Reshaping a nanobody against a thioredoxin domain-containing protein

A tyrosine sits at the end of a glutamate-rich stretch of helix in the target, a thioredoxin domain-containing protein from Bacillaceae. The sequence used here may represent one domain of that protein.

Target sequence: MNNQTTINKAIYTFTPLCGTCQLAGKMLDIAKEVLPNASLEKVNLNYAKELAEEYQIQSVPCLILIKDNQPIEKIYAFHSVPYLVDQLKRITE

Starting nanobody: QVQLQESGGGLVQAGGSLRLSCAASGGTISRYVMGWFRQAPGKEREFVAASSRRLGFTYYADSVRGRFTISRDNAKNTVYLEMNSLKPEDTAVYYCAAAKSLSGLKLKEEDVDFWGQGTQVTVSS

Predicted complex (target, then binder):
Amino acid sequence: MNNQTTINKAIYTFTPLCGTCQLAGKMLDIAKEVLPNASLEKVNLNYAKELAEEYQIQSVPCLILIKDNQPIEKIYAFHSVPYLVDQLKRITE
Amino acid sequence: QVQLQESGGGLVQAGGSLRLSCAASGGTISRYVMGWFRQAPGKEREFVAASSRRLGFTYYADSVRGRFTISRDNAKNTVYLEMNSLKPEDTAVYYCAAAKSLSGLKLKEEDVDFWGQGTQVTVSS
């Protein structure tokens, strides 16, 4: 009956012309190298308006963390690579 | 304007099962976070289950997790709540809910844009 797969992932939303998204994306790539088992999906928000509407994503870049099939965090301020590693750890364990 | 109509409620013995249906008209369920709330006599309406819009996740109140399953059939524009291992404390009017967006990360009563009229579920001991 309840054979639902447990999903843990990070959704990184961006647009191609967003300058700050290029740096944020690069920081995430580095954090992903530290945590290669972290599931990270990059979403071009221009083609995912429903995601922006559902979670009221106000700007890009935005990182959504999903733990145990539930969104647990919506992050706009990326700060540093160590910060992002800490955030990704929340969805790898 | 979206209209939601629940069906499938009724009287069932403890340990039994029911499947509730929520048929939508005037809009498509794929554009909404869909959920179920319930209200027992003398209590405030409480969250039961939700199905996210884009990401496809389902989540539940702790009191029903493992026993209830929410699902969608986009072709029939219908949302379901399969209720198993029912307990007398599940007795309530069950409401289908639709929300365009969430103020936080999970569906709350204040996010709901459209409500159904409710269907009674009574679980006898």
């Amino acid at each position: 009956m309840n054979n639902q797969t447990t999903i843990n992932k990070a959704i990184y939303t961006f647009t191609p012309l967003c300058g700050t998204c290029q740096l944020a994306g690069k920081m995430l790539d580095i954090a992903k190298e530290v945590l290669p088992n972290a599931s990270l999906e990059k979403v071009n928000l221009n083609y995912a308006k429903e995601l922006a509407e559902e979670y009221q994503i106000q700007s890009v870049p935005c990182l959504i963390l999903i733990k145990d099939n539930q969104p647990i965090e919506k992050i706009y301020a990326f700060h540093s690579v160590p910060y992002l590693v800490d955030q990704l750890k929340r969805i790898t364990e | 304007q979206v209209q939601l109509q629940e069906s499938g409620g009724g009287l069932v013995q403890a340990g039994g099962s029911l499947r509730l249906s929520c048929a939508a008209s005037g809009g498509t369920i794929s554009r909404y976070v869909m959920g179920w709330f319930r209200q027992a006599p003398g209590k405030e309406r409480e969250f039961v289950a939700a199905s996210s819009r884009r990401l496809g996740f389902t989540y539940y109140a702790d009191s029903v997790r493992g026993r209830f399953t929410i699902s969608r059939d986009n072709a029939k524009n219908t949302v379901y709540l399969e209720m198993n291992s029912l307990k007398p404390e599940d007795t309530a009017v069950y409401y289908c809910a639709a929300a365009k967006s969430l103020s936080g990360l999970k569906l709350k009563e204040e996010d709901v844009d459209f409500w159904g009229q409710g269907t009674q579920v009574t679980v006898s001991s």

All structures and binding outcomes here were computed from modelled complexes, and none was measured. Numbering runs sequentially along each chain, without an antibody scheme. Each variant was made from the running best and compared with it. The starting nanobody, which first held that place, had no reliable modelled position on the target.

The binder with E110→D was predicted to match the running best. The edit shortened an acidic CDR3 side chain while keeping its charge. Neither version docked convincingly, and the starting design stayed in place.

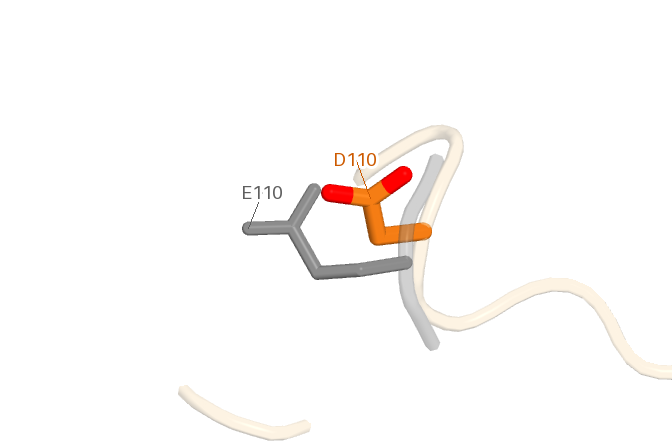
The E110→D edit, with no target residue near enough to draw; close-ups show the old side chain in gray, the new one in orange and target residues in blue. Dashes in these pictures mark polar contacts in a single prediction; some don't hold up in repeat predictions, and the text doesn't count them.

The S52→N + S101→D variant, modelled with the target, appeared to be a weaker binder. It put an amide in CDR2 and a negative charge in CDR3, but without a dependable pose there were no contacts to explain the decline.

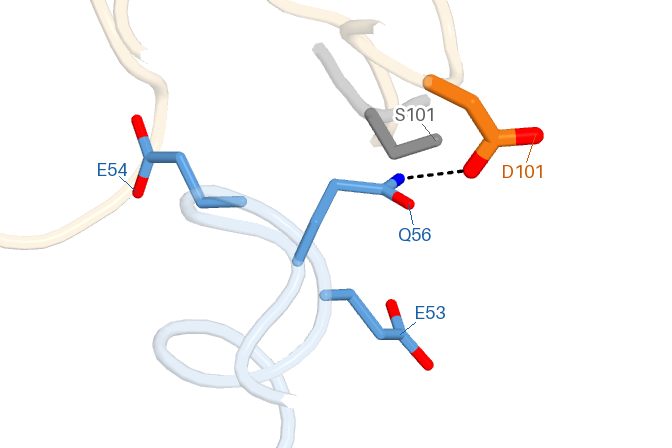
The S101→D edit with target E53, E54 and Q56.

With Y59→N + K106→Y applied, predicted binding was reduced. CDR2 gave up an aromatic ring, and CDR3 gained one in place of a positive charge. The complex remained uncertain, so neither edit could be blamed individually.

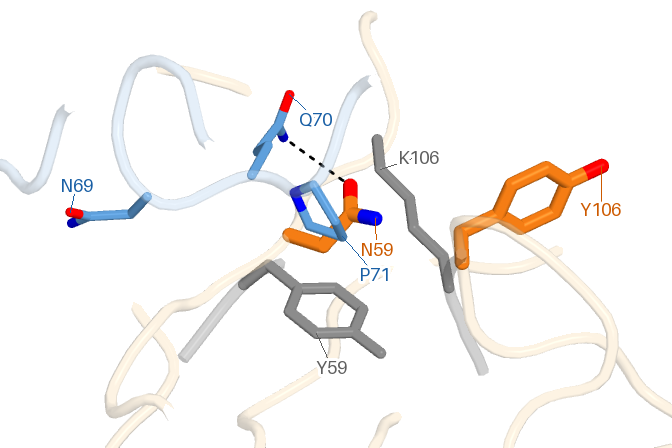
The Y59→N and K106→Y edits with target N69, Q70 and P71.

The binder was next changed by S52→H + F57→Y, and the computed result was impaired binding. Both edits added bulk and polar groups to CDR2. Again no trustworthy interface emerged, and the starting sequence was kept.

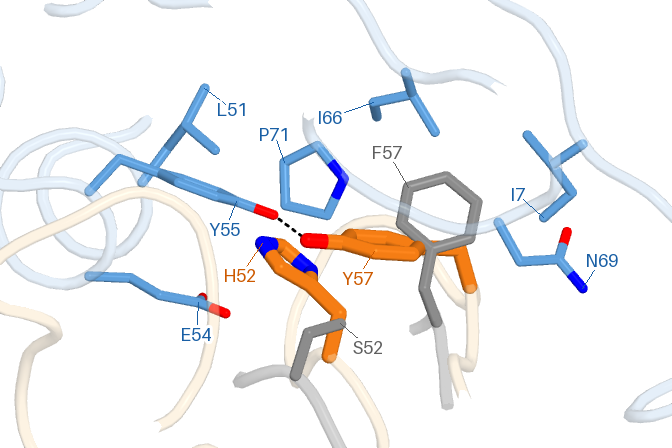
The S52→H and F57→Y edits with target residues including I7, E54, Y55 and I66.

For F57→L + S101→T, the prediction was greatly enhanced binding. A well-defined pose now appeared. In CDR2, binder L57 packed against target I7, I66, N69 and P71, a largely nonpolar patch that plausibly suited a branched aliphatic side chain. In CDR3, binder T101 hydrogen-bonded to the backbone of target E53 and rested against target Q56. The credit could not be divided between the edits, and both were carried forward as the running best.

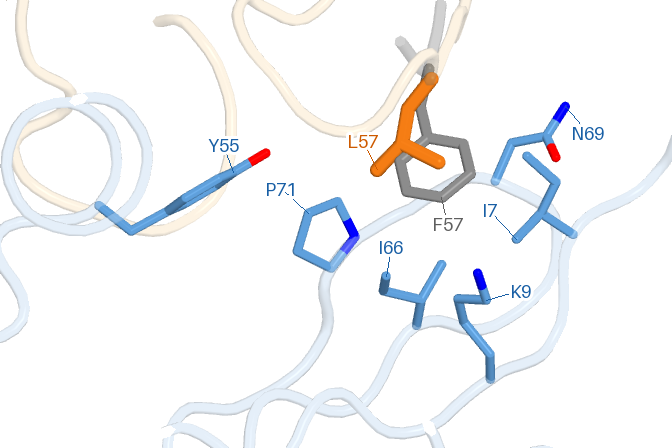
The F57→L edit with target residues including I7, I66, N69 and P71.

The binder with Y59→S + T101→H was predicted to underperform the running best. Binder Y59 had only grazed target N69 and Q70, and serine retained just the brush with Q70. The histidine kept the hydrogen bond to target E53 and added packing there. However, binder L102 lost its packing on target E54 and its backbone hydrogen bond to target Q56, while binder K106 lost its bond to target Q70. The cost may have come from unsettling the neighbouring CDR3 residues.

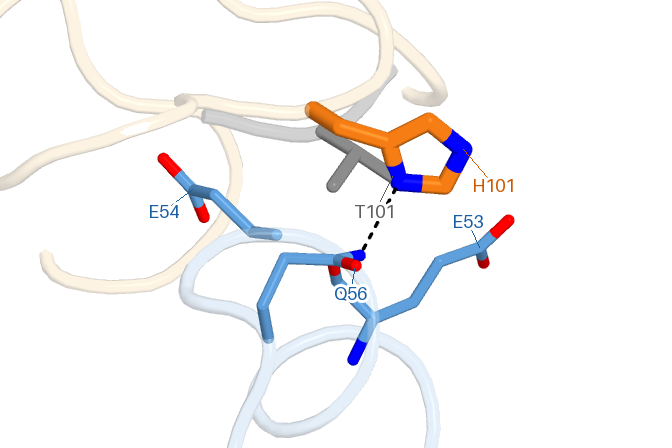
The T101→H edit with target E53, E54 and Q56.

The L105→Y variant emerged from modelling as a much weaker binder. The CDR3 leucine had lain along target P71, I72, E73 and K74, and with tyrosine the pose as a whole became unreliable. A rigid ring tipped with a hydroxyl was probably a poor fit against that strand.

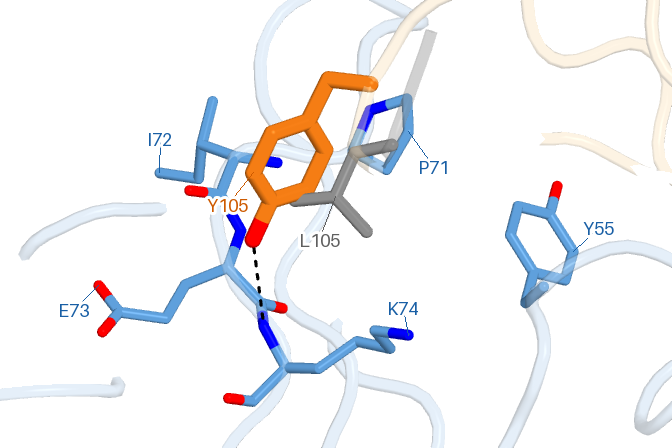
The L105→Y edit with target Y55, P71, I72, E73 and K74.

With R53→H + L102→W applied, expected binding fell sharply. Binder R53 had formed a salt bridge with target E53 and packed on target E50 and E54. Binder L102 had packed on target E54 and Y55, its backbone bonding to target E54 and Q56. No convincing pose survived. Losing a charge that complemented the acidic helix could have been responsible, as could introducing a bulky indole.

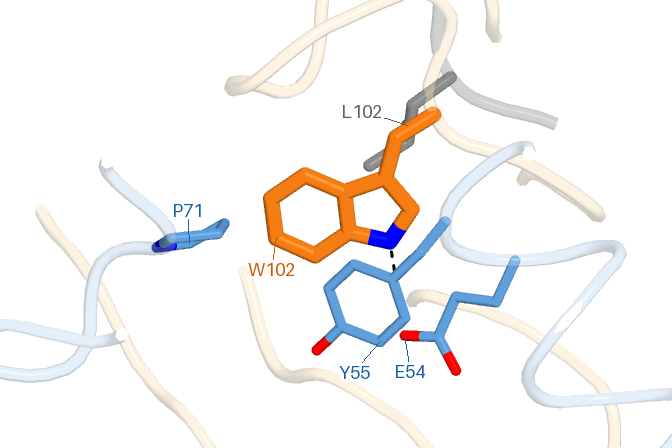
The L102→W edit with target E54, Y55 and P71.

The binder was then changed by Y59→H, and a large loss of predicted binding followed. The model no longer settled on a position for the nanobody. The tyrosine's faint contacts with target N69 and Q70 did not explain so severe an effect, though the ring may have supported the binder's own loops.

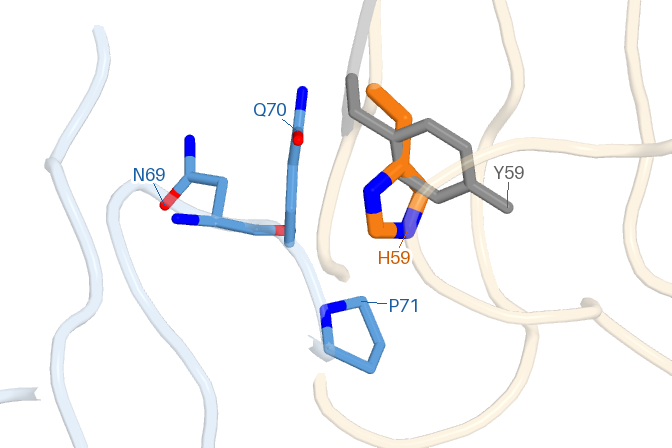
The Y59→H edit, laid onto the earlier design's pose, with target N69, Q70 and P71.

For Y59→R + L102→F, the calculation indicated much poorer binding. The light touch of binder Y59 and the close association of binder L102 with the target helix both disappeared into an uncertain pose. Since replacing Y59 alone had already been damaging, this pair could not establish what the phenylalanine did.

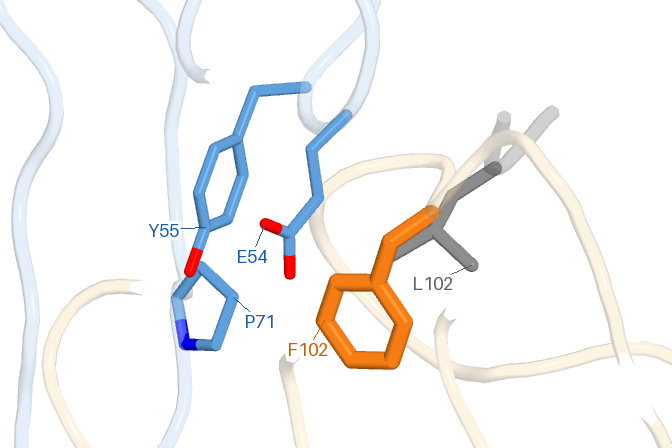
The L102→F edit with target E54, Y55 and P71.

The binder with R54→T + T58→Y was predicted to outbind the running best. Binder R54 had packed on target L51 and made a backbone hydrogen bond to target E54. Threonine preserved both, while adding packing on target E50 and a further hydrogen bond to target E54, suggesting that a short hydroxyl-bearing side chain fitted this spot. Binder position 58 exchanged a backbone bond to target N69 for packing on target Q4, which also gained a hydrogen bond with the backbone of binder framework residue I70. Either edit may have driven the gain, and both entered the running best.

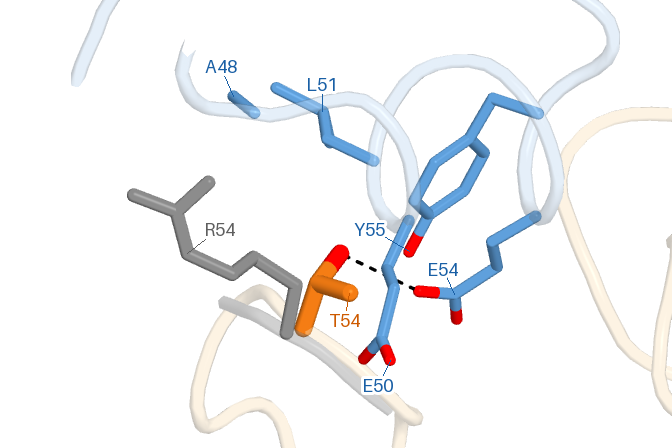
The R54→T edit with target A48, E50, L51, E54 and Y55.

The Y58→R + L105→F variant looked like a weaker binder in the model. The arginine traded packing on target Q4 for hydrogen bonds to target N3 and Q70, and binder I70 lost its bond to Q4. The phenylalanine extended the leucine's packing on target P71, I72 and E73 to target Y55 and K74. Meanwhile, binder T101 and L102 lost their hydrogen bonds to target E53 and Q56, respectively. The new contacts apparently did not repay these losses.

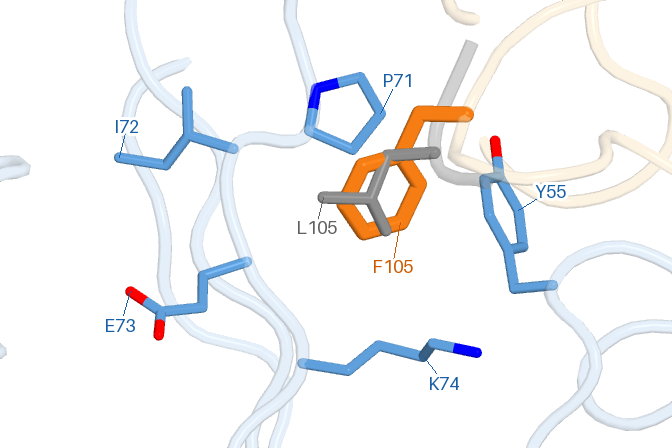
The L105→F edit with target Y55, P71, I72, E73 and K74.

With L55→F applied, computed binding was reduced. This CDR2 leucine had nestled among target I11, L51 and Y55. Phenylalanine kept those partners and also reached target I64 and I66, so the contacts alone did not account for the decline. The hydrophobic pocket may have favored leucine's shape over a larger, flat ring.

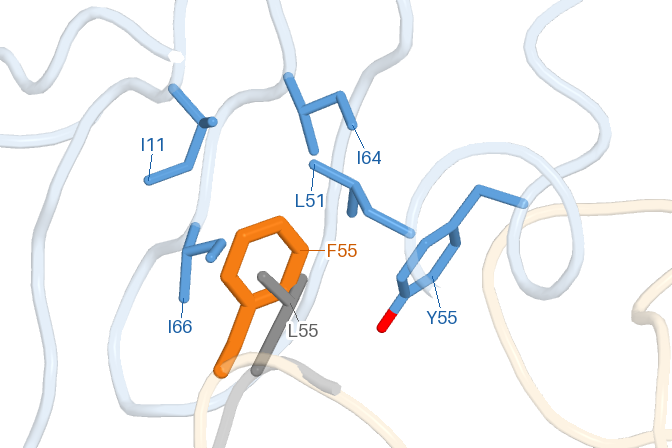
The L55→F edit with target I11, L51, Y55, I64 and I66.

The binder was changed by L55→M + L105→F, which brought a severe impairment in modelled binding. Methionine retained the leucine's partners and added target I66, while phenylalanine again spread onto target Y55 and K74. Binder T101, L102 and K106 lost hydrogen bonds to target E53, Q56 and Q70, respectively. The first two losses had also accompanied the previous F105 variant, hinting that the ring displaced CDR3, although its effect was never isolated.

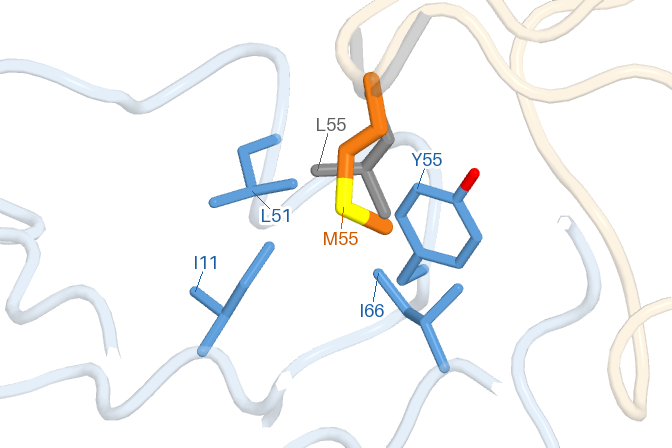
The L55→M edit with target I11, L51, Y55 and I66.

For L55→N + G104→S, the predicted outcome was far weaker binding. The asparagine hydrogen-bonded to target Y55 and packed on it, but gave up target I11 and L51, as one might expect of an amide in a greasy pocket. Binder position 104 made no lasting target contact with either residue, though replacing glycine could have constrained the loop. Binder L102 also lost its backbone bond to target Q56.

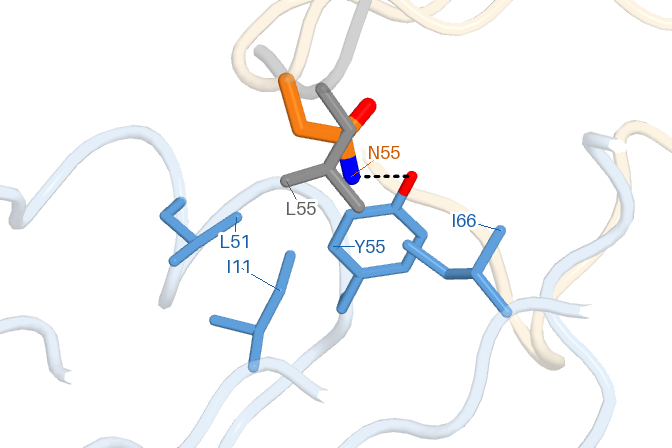
The L55→N edit with target I11, L51, Y55 and I66.

The binder with L57→F + T101→V was predicted to fall far short of the running best. The restored phenylalanine touched the same target residues as leucine had: I7, I66, N69 and P71. Valine, similar to threonine in shape but lacking its hydroxyl, stayed against target Q56 and lost the hydrogen bond to the target E53 backbone. That bond was the most visible loss, but a poorer fit of the ring could not be excluded.

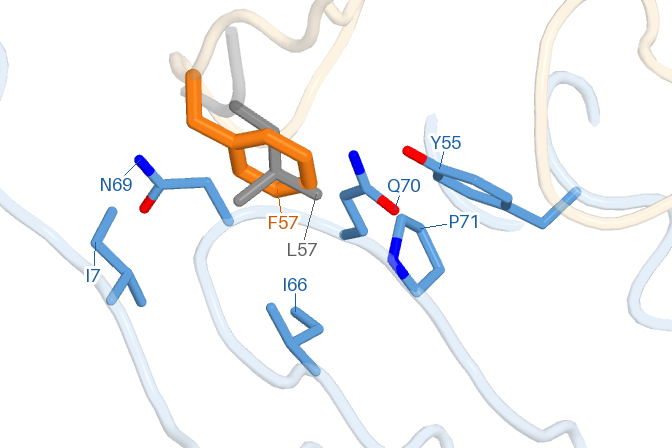
The L57→F edit with target residues including I7, I66, N69 and P71.

The R31→K + L55→Y variant was, by the model's estimate, a weaker binder. In CDR1, lysine lost the arginine's slight contact with target E50. The new binder tyrosine kept target I11 and L51 and hydrogen-bonded to target E41, but no longer packed on the target's own Y55. Binder L102 again lost its bond to target Q56. Reaching a polar partner seemingly did not compensate.

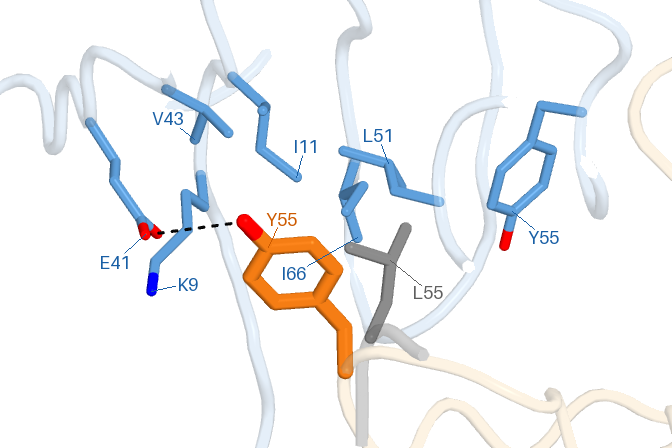
The L55→Y edit with target residues including I11, E41, L51 and Y55.

With K106→L applied, predicted binding was enhanced. The CDR3 lysine had both hydrogen-bonded to target Q70 and packed against it, whereas leucine kept only the packing. An exposed hydrogen bond may be worth little in competition with water, and a less flexible, uncharged side chain may have been easier to settle there. This edit was carried into the running best.

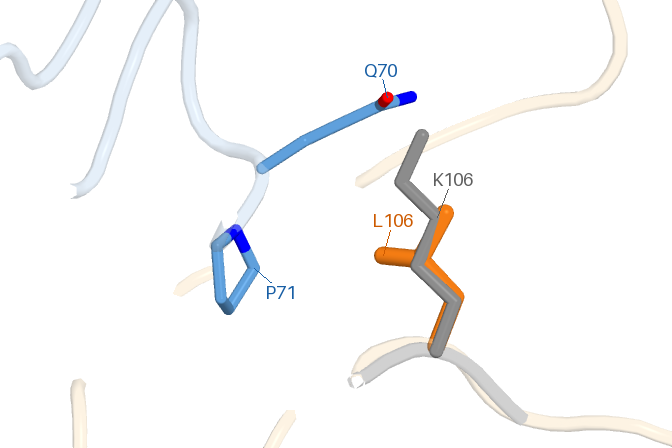
The K106→L edit with target Q70 and P71.

The binder was changed by L102→F, this time alone, and computed binding dropped steeply. Phenylalanine preserved the packing on target E54 and Y55 and the backbone bonds to target E54 and Q56. Binder S52 gained hydrogen bonds to target E54 and Y55, while binder R31 lost a salt bridge to target E50 that was present in the running best. These shifts did not readily explain the size of the drop, but the result fitted the earlier losses in variants carrying a ring here.

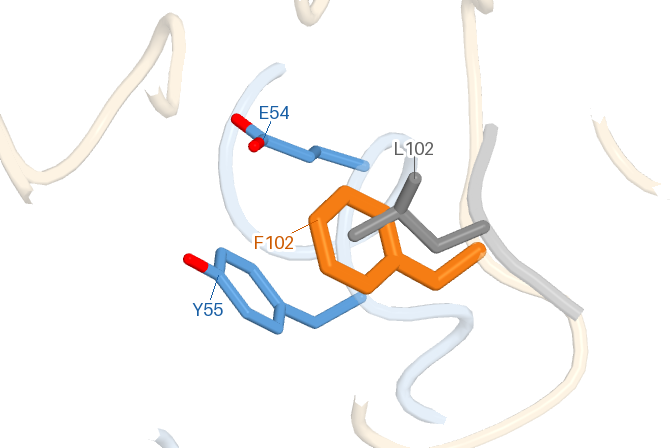
The L102→F edit with target E54 and Y55.

The best design overall carried R54→T + F57→L + T58→Y + S101→T + K106→L. It had a confidently modelled interface and was predicted to bind far better than the starting nanobody.

Final sequence: QVQLQESGGGLVQAGGSLRLSCAASGGTISRYVMGWFRQAPGKEREFVAASSRTLGLYYYADSVRGRFTISRDNAKNTVYLEMNSLKPEDTAVYYCAAAKTLSGLLLKEEDVDFWGQGTQVTVSS

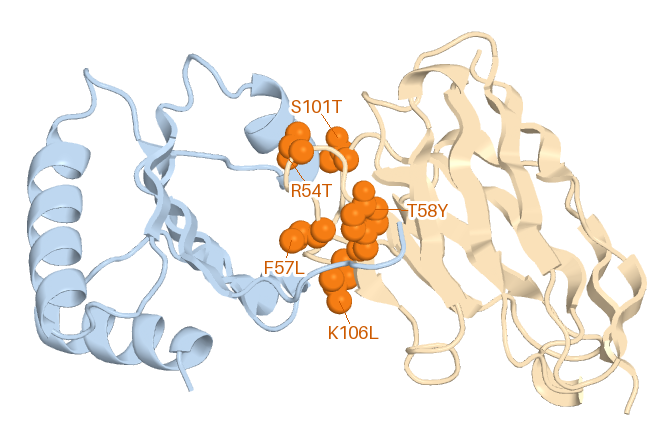
The whole final complex, with the target in pale blue, the binder in pale orange and side chains that differ from the start as orange spheres.

Against this target, the predictions favor a binder that meets the acidic helix with positive charges and small hydroxyl-bearing side chains. In the best model, binder R31 and R53 formed salt bridges with target E50, and R53 also paired with target E53. Binder T54 hydrogen-bonded to target E54, binder T101 to the target E53 backbone, and the backbone of binder L102 to target E54 and Q56. At the edge, binder Y58, Y60 and I70 engaged target Q4. Support for the individual arginines, threonines, Y58 and L57 is less direct, because those positions were only changed in pairs.

For packing, the predictions favor leucine: binder L55 among target I11, L51 and Y55; binder L57 against target I7, I66 and P71; binder L102 on target E54 and Y55; binder L105 along target P71 to K74; and binder L106 beside target Q70. They argue against aromatic rings at binder positions 55, 102 and 105, against a polar group at binder position 55, and against replacing binder Y59 despite its modest contact. Here, a side chain that reached more of the target was often predicted to bind less well than the leucine it replaced.